Interviewer: What is the target?

Designer: A cupin from an unclassified Flavobacterium, possibly one domain of a larger protein. The site is mostly beta strands, with some loops. Every structure and outcome here is a computer prediction, not an assay measurement.

Interviewer: The target sequence is MQTVVHTAKLLRNEKEVPKSIAHIIIEIVEYVPHSIARKTIIENENNSLTAVSFDEGEIFCEKTTEYDTYIQVIDGNADLTMGKKDIKLKLGESIIIPENTLFCFIANEPFKVTITIIKNSI

The starting nanobody is EVQLVESGGGLVQPGGSLRLSCAASDYDIGLLLVGWYRQAPGKGREFVAAIDTDSDTVYADSVKGRFTISRDNSKNTVYLQMNSLRAEDTAVYYCAAKNEGAYYFNYWGQGTQVTVSS

The predicted pose of the binder on its target:
């Protein structure tokens, strides 16, 4: 099997937030100049919940895997392009990006999201 | 390491067409998510289009219907066909790519100038 298959992108190089402690969601991840920053909230074999910040000018493109991706804006406004649609997501809005969908976030202003991927259990 | 080289830029009249090429070396472009970006003088970098390994595409609203991104893996090249060009399309166009699993576009070309004027 020599073909690379797109799978869910697991943001696994960060330590999970502490359990049993209340968190202010927008404070879990900070804006970093000229950067995309990520903090893992929960991650295991089947699930990923990550907070992500985008400084102005950052662009992130990814193809979802065989699993839907749920995205919620927790700070700022996010510009999203997927398929043939352009969607502006305001603070508090969310969207499900279907499986096997190429999407791009474009940070015309700084914003933060949570990204949730739930794989079916077997 | 992935090396990207853009070509095909130039001077063109409004309403004209150009085809940009982004050729990869030292890596199979078919394994990369590839995007085109542009930067006009005094402005920030603007997303134009992207193509994934399955050839699904996305476009910025400003170019939909006029630009087409495509890939030819046998030539290890991604193309941007630009039709119905306008003065506002004048910019340096950059090809950028990322591996699957990468968070940033890690590989950038040096850019090719597109100038749309009478």
């Amino acid at each position: 099997m020599q073909t690379v298959v797109h799978t869910a992108k697991l943001l696994r190089n960060e330590k999970e937030v502490p359990k049993s402690i209340a968190h202010i969601i927008i404070e879990i991840v900070e804006y970093v100049p000229h950067s995309i920053a990520r903090k893992t909230i929960i991650e295991n074999e089947n699930n990923s919940l990550t907070a992500v910040s985008f400084d102005e000018g950052e662009i992130f493109c990814e193809k979802t895997t065989e699993y839907d991706t749920y995205i919620q804006v927790i700070d700022g406004n996010a510009d999203l392009t997927m398929g043939k649609k352009d969607i502006k997501l305001k603070l508090g809005e969310s969207i499900i990006i279907p499986e096997n969908t190429l999407f791009c976030f474009i940070a015309n202003e700084p914003f933060k999201v949570t990204i949730t991927i739930i794989k079916n259990s077997i | 390491e992935v090396q990207l080289v853009e070509s095909g830029g130039g001077l063109v009249q409004p309403g004209g067409s150009l085809r940009l090429s982004c050729a990869a070396s030292d890596y199979d472009i078919g394994l990369l998510l590839v995007g085109w970006y542009r930067q006009a003088p005094g402005k920030g970098r603007e997303f134009v289009a992207a193509i994934d390994t399955d050839s699904d595409t996305v476009y910025a609203d400003s170019v939909k219907g006029r630009f087409t991104i495509s890939r030819d893996n046998s030539k290890n090249t991604v193309y941007l066909q630009m039709n119905s060009l306008r003065a506002e399309d004048t910019a340096v166009y950059y090809c950028a790519a990322k591996n699957e699993g990468a968070y940033y576009f890690n590989y950038w070309g040096q850019g090719t100038q597109v100038t749309v004027s009478s």

Numbering runs sequentially along each chain, without an antibody scheme. How do they meet?

Designer: The binder's Tyr37, Phe47 and Val58 cover a largely nonpolar patch including target Ile59, Cys61, Leu102 and Ile106. Its Asp52, Asp54 and Asp56 pair with target Lys63, and its Lys98 with target Glu62. This design is our first baseline.

Interviewer: Is Val58→Thr/Tyr103→Leu a gain-of-affinity change in the binder?

Designer: No, predicted affinity falls. In CDR2, Val58 lies against target Thr81, Met82 and Leu102; in CDR3, Tyr103 meets target Arg38 and Phe60. The variant has no reliable pose, perhaps because one contact turns polar and the other shrinks.

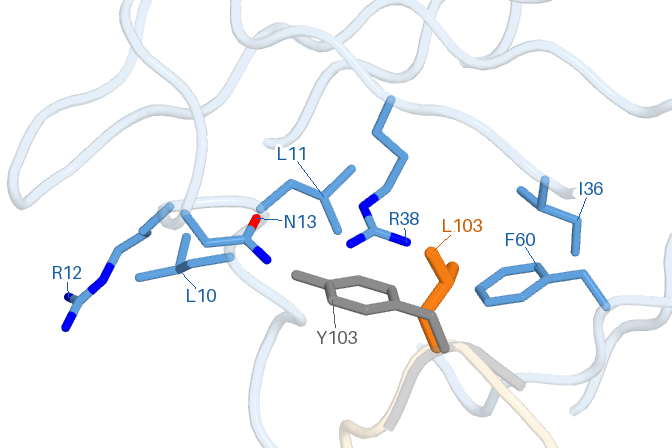
Tyr103→Leu overlaid on the earlier pose near target Arg38 and Phe60, with the old side chain gray, the new orange and target residues blue. Dashes in these pictures mark polar contacts in a single prediction; the description keeps to bonds found in a majority of the models.

Interviewer: Is Ile51→Trp/Asp54→Tyr a gain or a loss?

Designer: A predicted loss. Within CDR2, Ile51 only grazes target Leu102, while Asp54 forms a salt bridge with target Lys63. The model cannot place this variant confidently; lost charge or added bulk could be responsible.

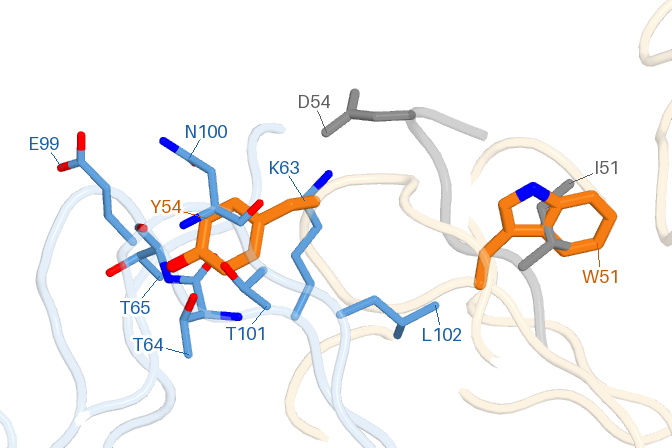
Ile51→Trp/Asp54→Tyr overlaid on the earlier pose near target Lys63 and Leu102.

Interviewer: Would Leu33→Tyr/Thr53→His raise or lower binding?

Designer: Lower it, the model says. Leu33 in CDR1 touches target Cys61, Glu62 and Leu102, whereas Thr53 in CDR2 has no lasting contact. No dependable pose emerges, and tyrosine may crowd the leucine's space.

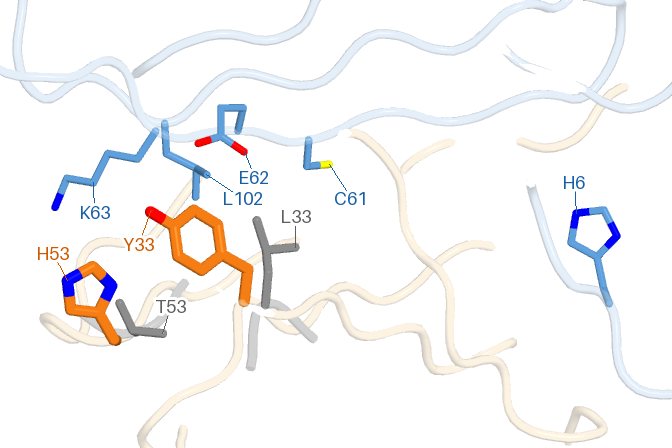
Leu33→Tyr/Thr53→His near target Cys61, Glu62 and Leu102.

Interviewer: True or false: Ala50→Val/Glu100→Arg binds less well than the baseline.

Designer: False; it is predicted to bind better. In CDR2, valine settles against target Cys61 and Leu102, which alanine only brushed. In CDR3, Glu100 had no stable partner, but arginine lies along target Lys63 and hydrogen-bonds to the backbone of Lys63 and Thr64. Either could help, and both enter the baseline.

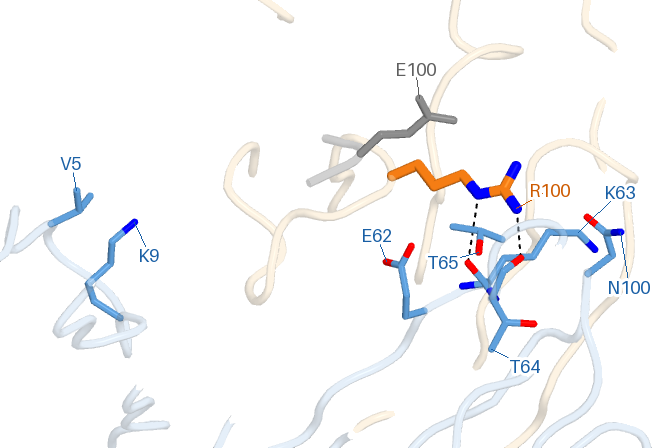
Glu100→Arg beside target Lys63 and Thr64.

Interviewer: Should Asp28→Ser/Arg100→Glu be avoided?

Designer: Yes, predicted binding drops. Position 28 in CDR1 has no consistent contact either way. Glutamate gives up arginine's hydrogen bonds and merely skims the like-charged target Glu62, while binder Asp56 loses target Leu102. That suggests the arginine contributes.

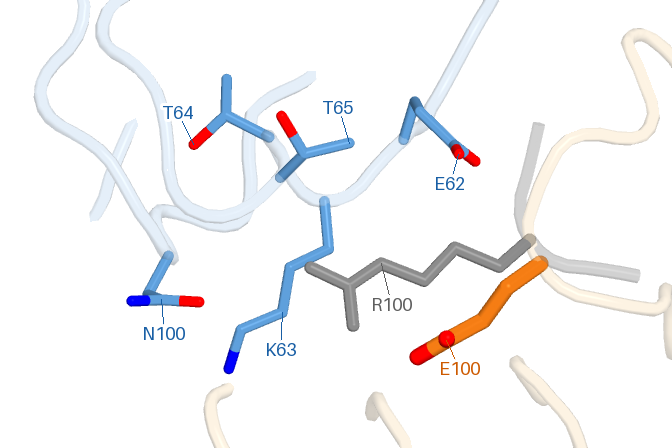
Arg100→Glu near target Glu62, Lys63 and Thr64.

Interviewer: Does Gly101→Ala/Tyr104→Arg increase affinity?

Designer: No, predicted affinity falls sharply. In CDR3, Gly101's backbone hydrogen-bonds to target Glu62. Tyr104 rests against target Ala8, Lys9, Leu10 and Ile36, bonding to the backbone of the last three. No convincing pose remains; arginine may suit that partly nonpolar surface poorly, or alanine may strain the loop.

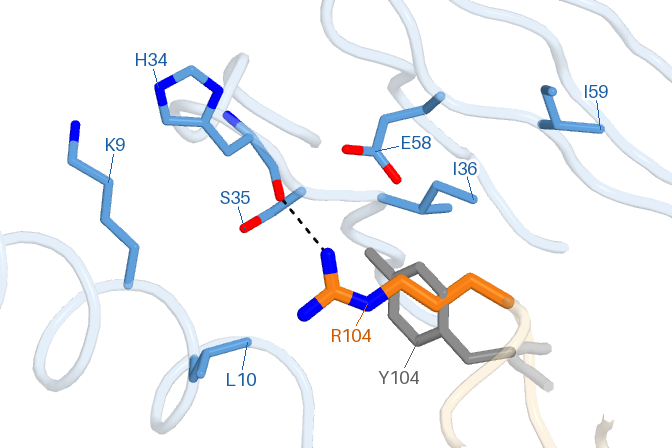
Tyr104→Arg near target Lys9, Leu10 and Ile36.

Interviewer: Is Thr57→Ser/Gly101→Ile a gain or a loss?

Designer: Seemingly a large loss, with no trustworthy pose. Thr57 in CDR2 has only glancing contact with target Gly83 and Leu102. I suspect the branched isoleucine more, since it could disturb glycine's backbone bond to target Glu62.

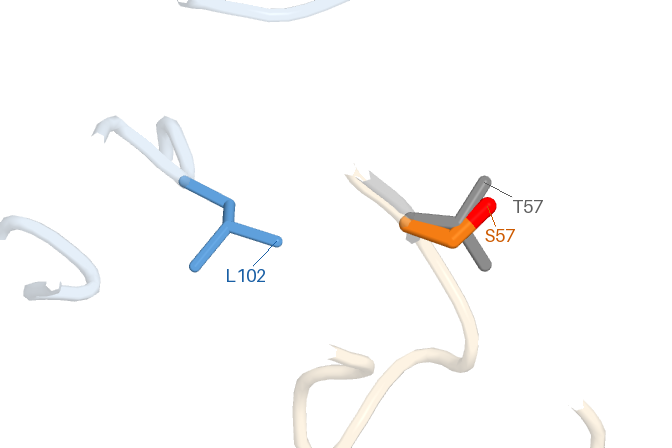
Thr57→Ser near target Leu102.

Interviewer: Would Asp52→Tyr/Asp56→Tyr raise or lower binding?

Designer: Lower it greatly, by prediction. Both CDR2 aspartates pair with target Lys63 and touch target Leu102. Neutral rings cannot supply those salt bridges, which may be why the model finds no secure placement.

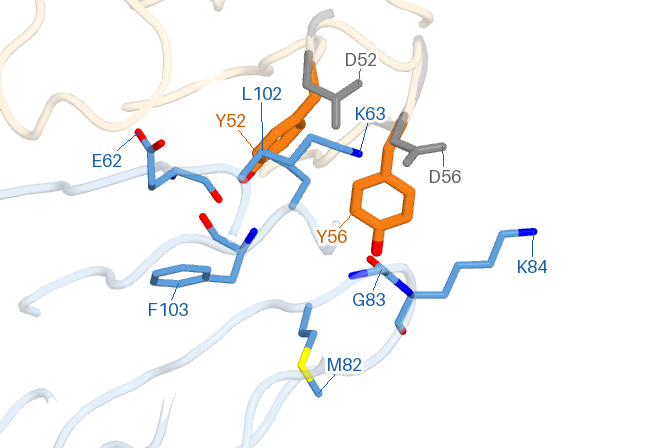
Asp52→Tyr/Asp56→Tyr overlaid on the earlier pose near target Lys63 and Leu102.

Interviewer: True or false: Arg100→Val/Gly101→Ser binds less well than the baseline.

Designer: True, far less well in the model, and its pose is uncertain. Valine's side chain cannot donate hydrogen bonds to target Lys63 and Thr64 as arginine's can, and serine may restrict the backbone that reaches target Glu62.

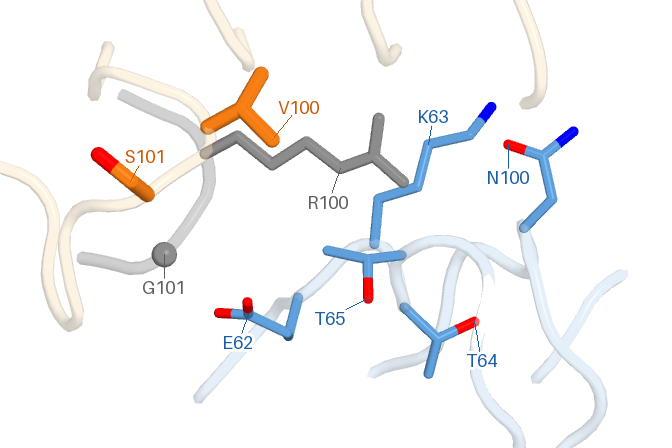
Arg100→Val/Gly101→Ser near target Glu62, Lys63 and Thr64.

Interviewer: Should Val58→Tyr/Tyr103→Leu be avoided?

Designer: Yes, computed binding declines. Leu103 retains the tyrosine's partners, target Leu10, Ile36, Arg38 and Phe60. Tyr58 keeps target Thr81 and Cys104 but trades Leu102 for Ile106. Binder Phe47 also loses target Cys104, and Val50 loses target Leu102, so the larger ring may disrupt neighboring packing. Leu103 appears in both weaker variants involving position 58, though, so it could share the blame.

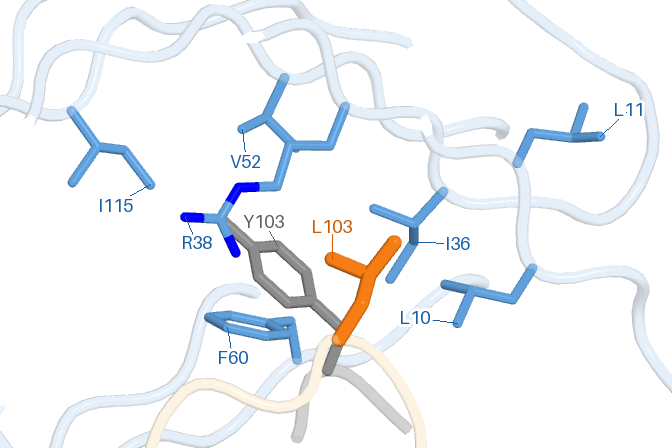
Tyr103→Leu among target Leu10, Ile36, Arg38 and Phe60.

Interviewer: Is Asp52→Trp/Lys98→His a gain-of-affinity change?

Designer: No, predicted affinity drops steeply, without a reliable pose. Asp52 pairs with target Lys63, while Lys98 in CDR3 pairs with target Glu62 and bonds to the backbone of target Cys61. Tryptophan and mostly neutral histidine probably forfeit both salt bridges.

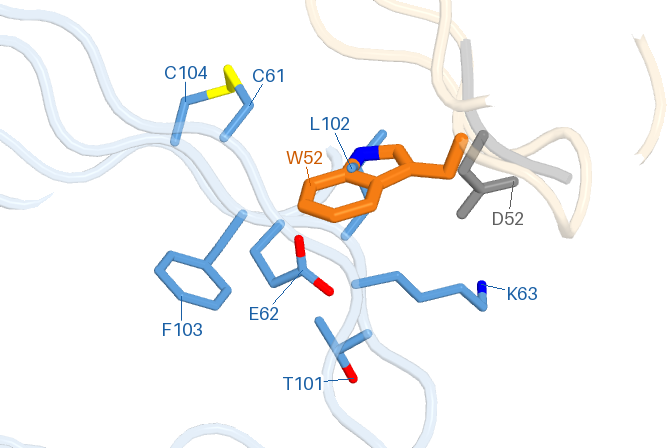
Asp52→Trp overlaid on the earlier pose near target Lys63 and Leu102.

Interviewer: Is Arg100→Asn/Gly101→Thr a gain or a loss?

Designer: A modelled loss. The shorter asparagine keeps the bond to target Lys63's backbone but misses Thr64. Threonine loses glycine's bond to target Glu62, and binder Asp56 leaves target Leu102. A pose survives, seemingly with less anchoring.

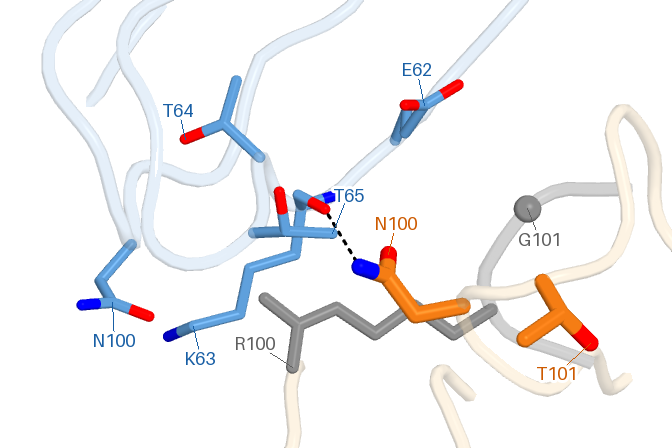
Arg100→Asn/Gly101→Thr near target Glu62, Lys63 and Thr64.

Interviewer: Would Asp52→Asn/Arg100→Glu raise or lower binding?

Designer: Lower it substantially, according to the model, which cannot settle on a pose. Asparagine preserves aspartate's size but lacks its charge for target Lys63. Glu100 with Asp52 intact fared less badly, so that charge probably matters.

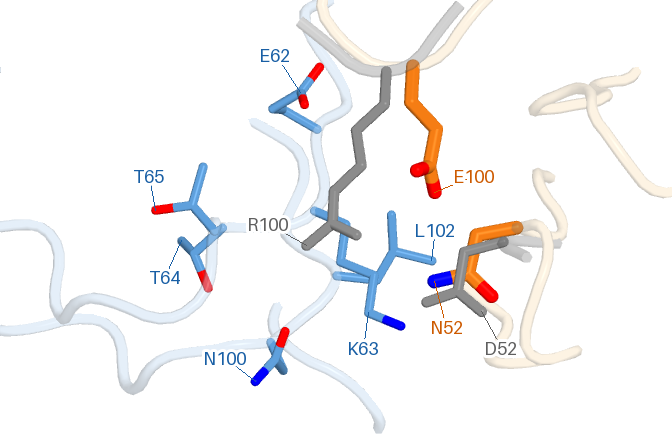
Asp52→Asn/Arg100→Glu near target Glu62, Lys63 and Thr64.

Interviewer: True or false: Val50→Ala/Gly101→Asp binds less well than the baseline.

Designer: True, predicted binding is much weaker, with no credible pose. Alanine offers less surface to target Cys61 and Leu102, and aspartate may repel target Glu62, glycine's hydrogen-bond partner.

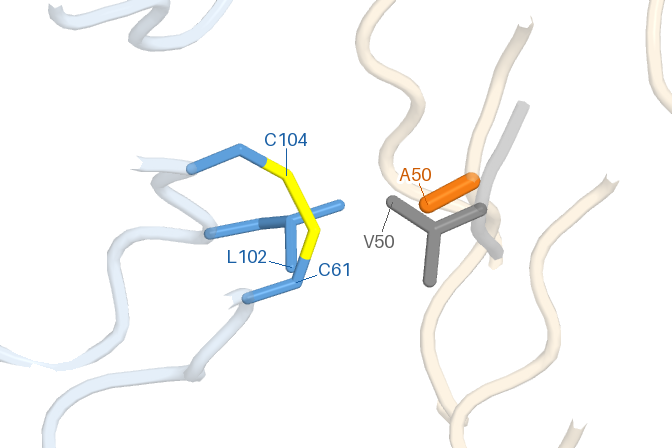
Val50→Ala near target Cys61, Leu102 and Cys104.

Interviewer: Should Ala102→Tyr/Phe105→Ala be avoided?

Designer: No, it boosts predicted binding. In CDR3, Ala102 only skimmed target Phe60 and Glu62. Tyrosine packs against those and target Phe103, Ile115 and Ile117, and its backbone bonds to target Arg38. Position 105 trades target Cys61 for Ala8.

The pose shifts: binder Val50 gains target Cys104 and binder Lys64 bonds to target Lys84's backbone, while Asp56, Val58 and Tyr103 each shed a contact. The new ring plausibly fills a hydrophobic space, and shrinking Phe105 may allow that. Both mutations join the baseline.

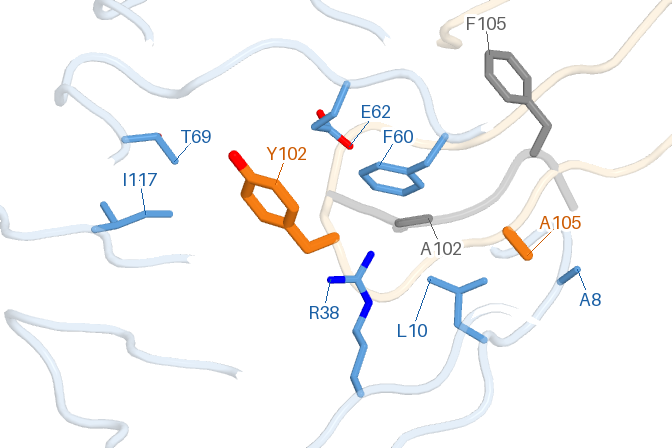
Ala102→Tyr/Phe105→Ala near target Ala8, Arg38, Phe60 and Ile117, with the old binder overlaid on the new pose.

Interviewer: Does Val50→Trp/Asn99→His increase affinity?

Designer: No, predicted affinity falls a long way, and no firm pose results. Val50 nestles among target Cys61, Leu102 and Cys104, where tryptophan is probably too large. Asn99 in CDR3 only brushes target Glu62.

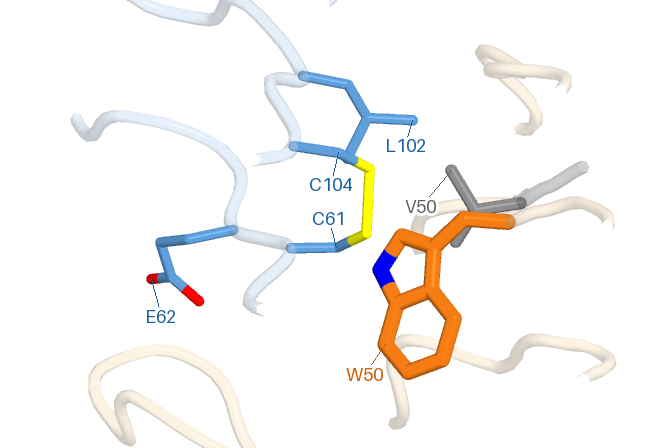
Val50→Trp among target Cys61, Leu102 and Cys104.

Interviewer: Is Leu33→Ile/Thr53→Ser a gain or a loss?

Designer: A predicted gain, and both are kept. Isoleucine touches target Glu62 just as leucine did, and position 53 still has no steady partner. Binder Arg100 adds a hydrogen bond to target Asn100, but the mutated residues' own contacts don't explain the improvement.

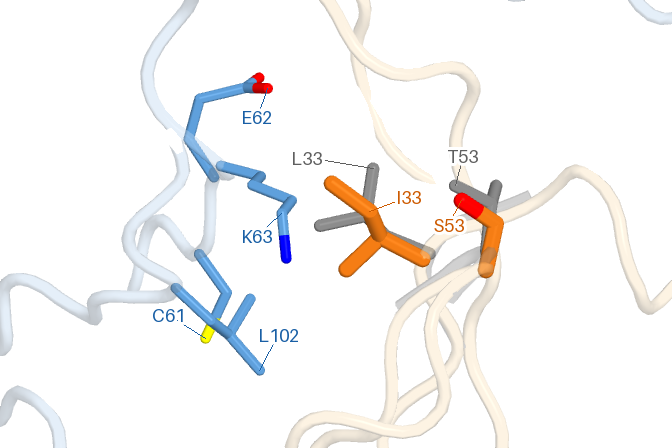
Leu33→Ile/Thr53→Ser near target Glu62 and Lys63.

Interviewer: Which design is best overall?

Designer: That last variant, carrying Leu33→Ile/Ala50→Val/Thr53→Ser/Glu100→Arg/Ala102→Tyr/Phe105→Ala. It is predicted to bind far better than the start, with a confidently modelled interface.

Its sequence is EVQLVESGGGLVQPGGSLRLSCAASDYDIGLLIVGWYRQAPGKGREFVAVIDSDSDTVYADSVKGRFTISRDNSKNTVYLQMNSLRAEDTAVYYCAAKNRGYYYANYWGQGTQVTVSS

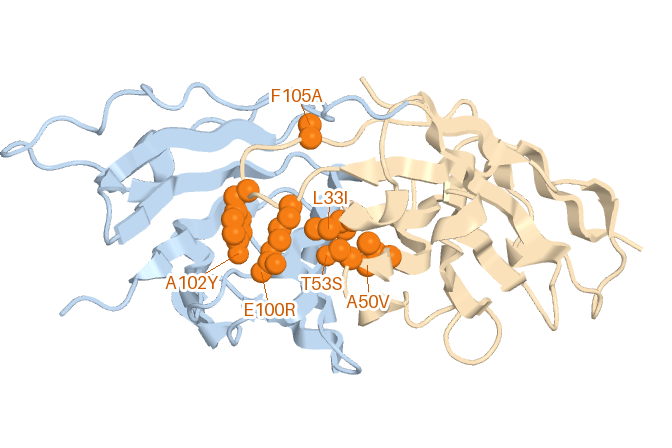
The final complex, with the target pale blue, the binder pale orange and side chains differing from the start as orange spheres.

Interviewer: What does this target want from a binder?

Designer: The predictions favor acidic binder residues at 52, 54 and 56 around target Lys63, and Lys98 opposite target Glu62. In CDR3, they favor a long hydrogen-bond donor at 100, glycine at 101, and tyrosine at 102 reaching target Phe60, Ile115 and Ile117, paired with alanine at 105. Tyr103 and Tyr104 are worth retaining.

On the nonpolar patch, the favored designs keep binder Tyr37 and Phe47 with compact valines at 50 and 58, and have an aliphatic residue at 33. Removing the salt bridges, replacing Gly101 or putting large rings at 33, 50 or 58 all accompany weaker predicted binding. Because the mutations come in pairs, each position's share remains an inference.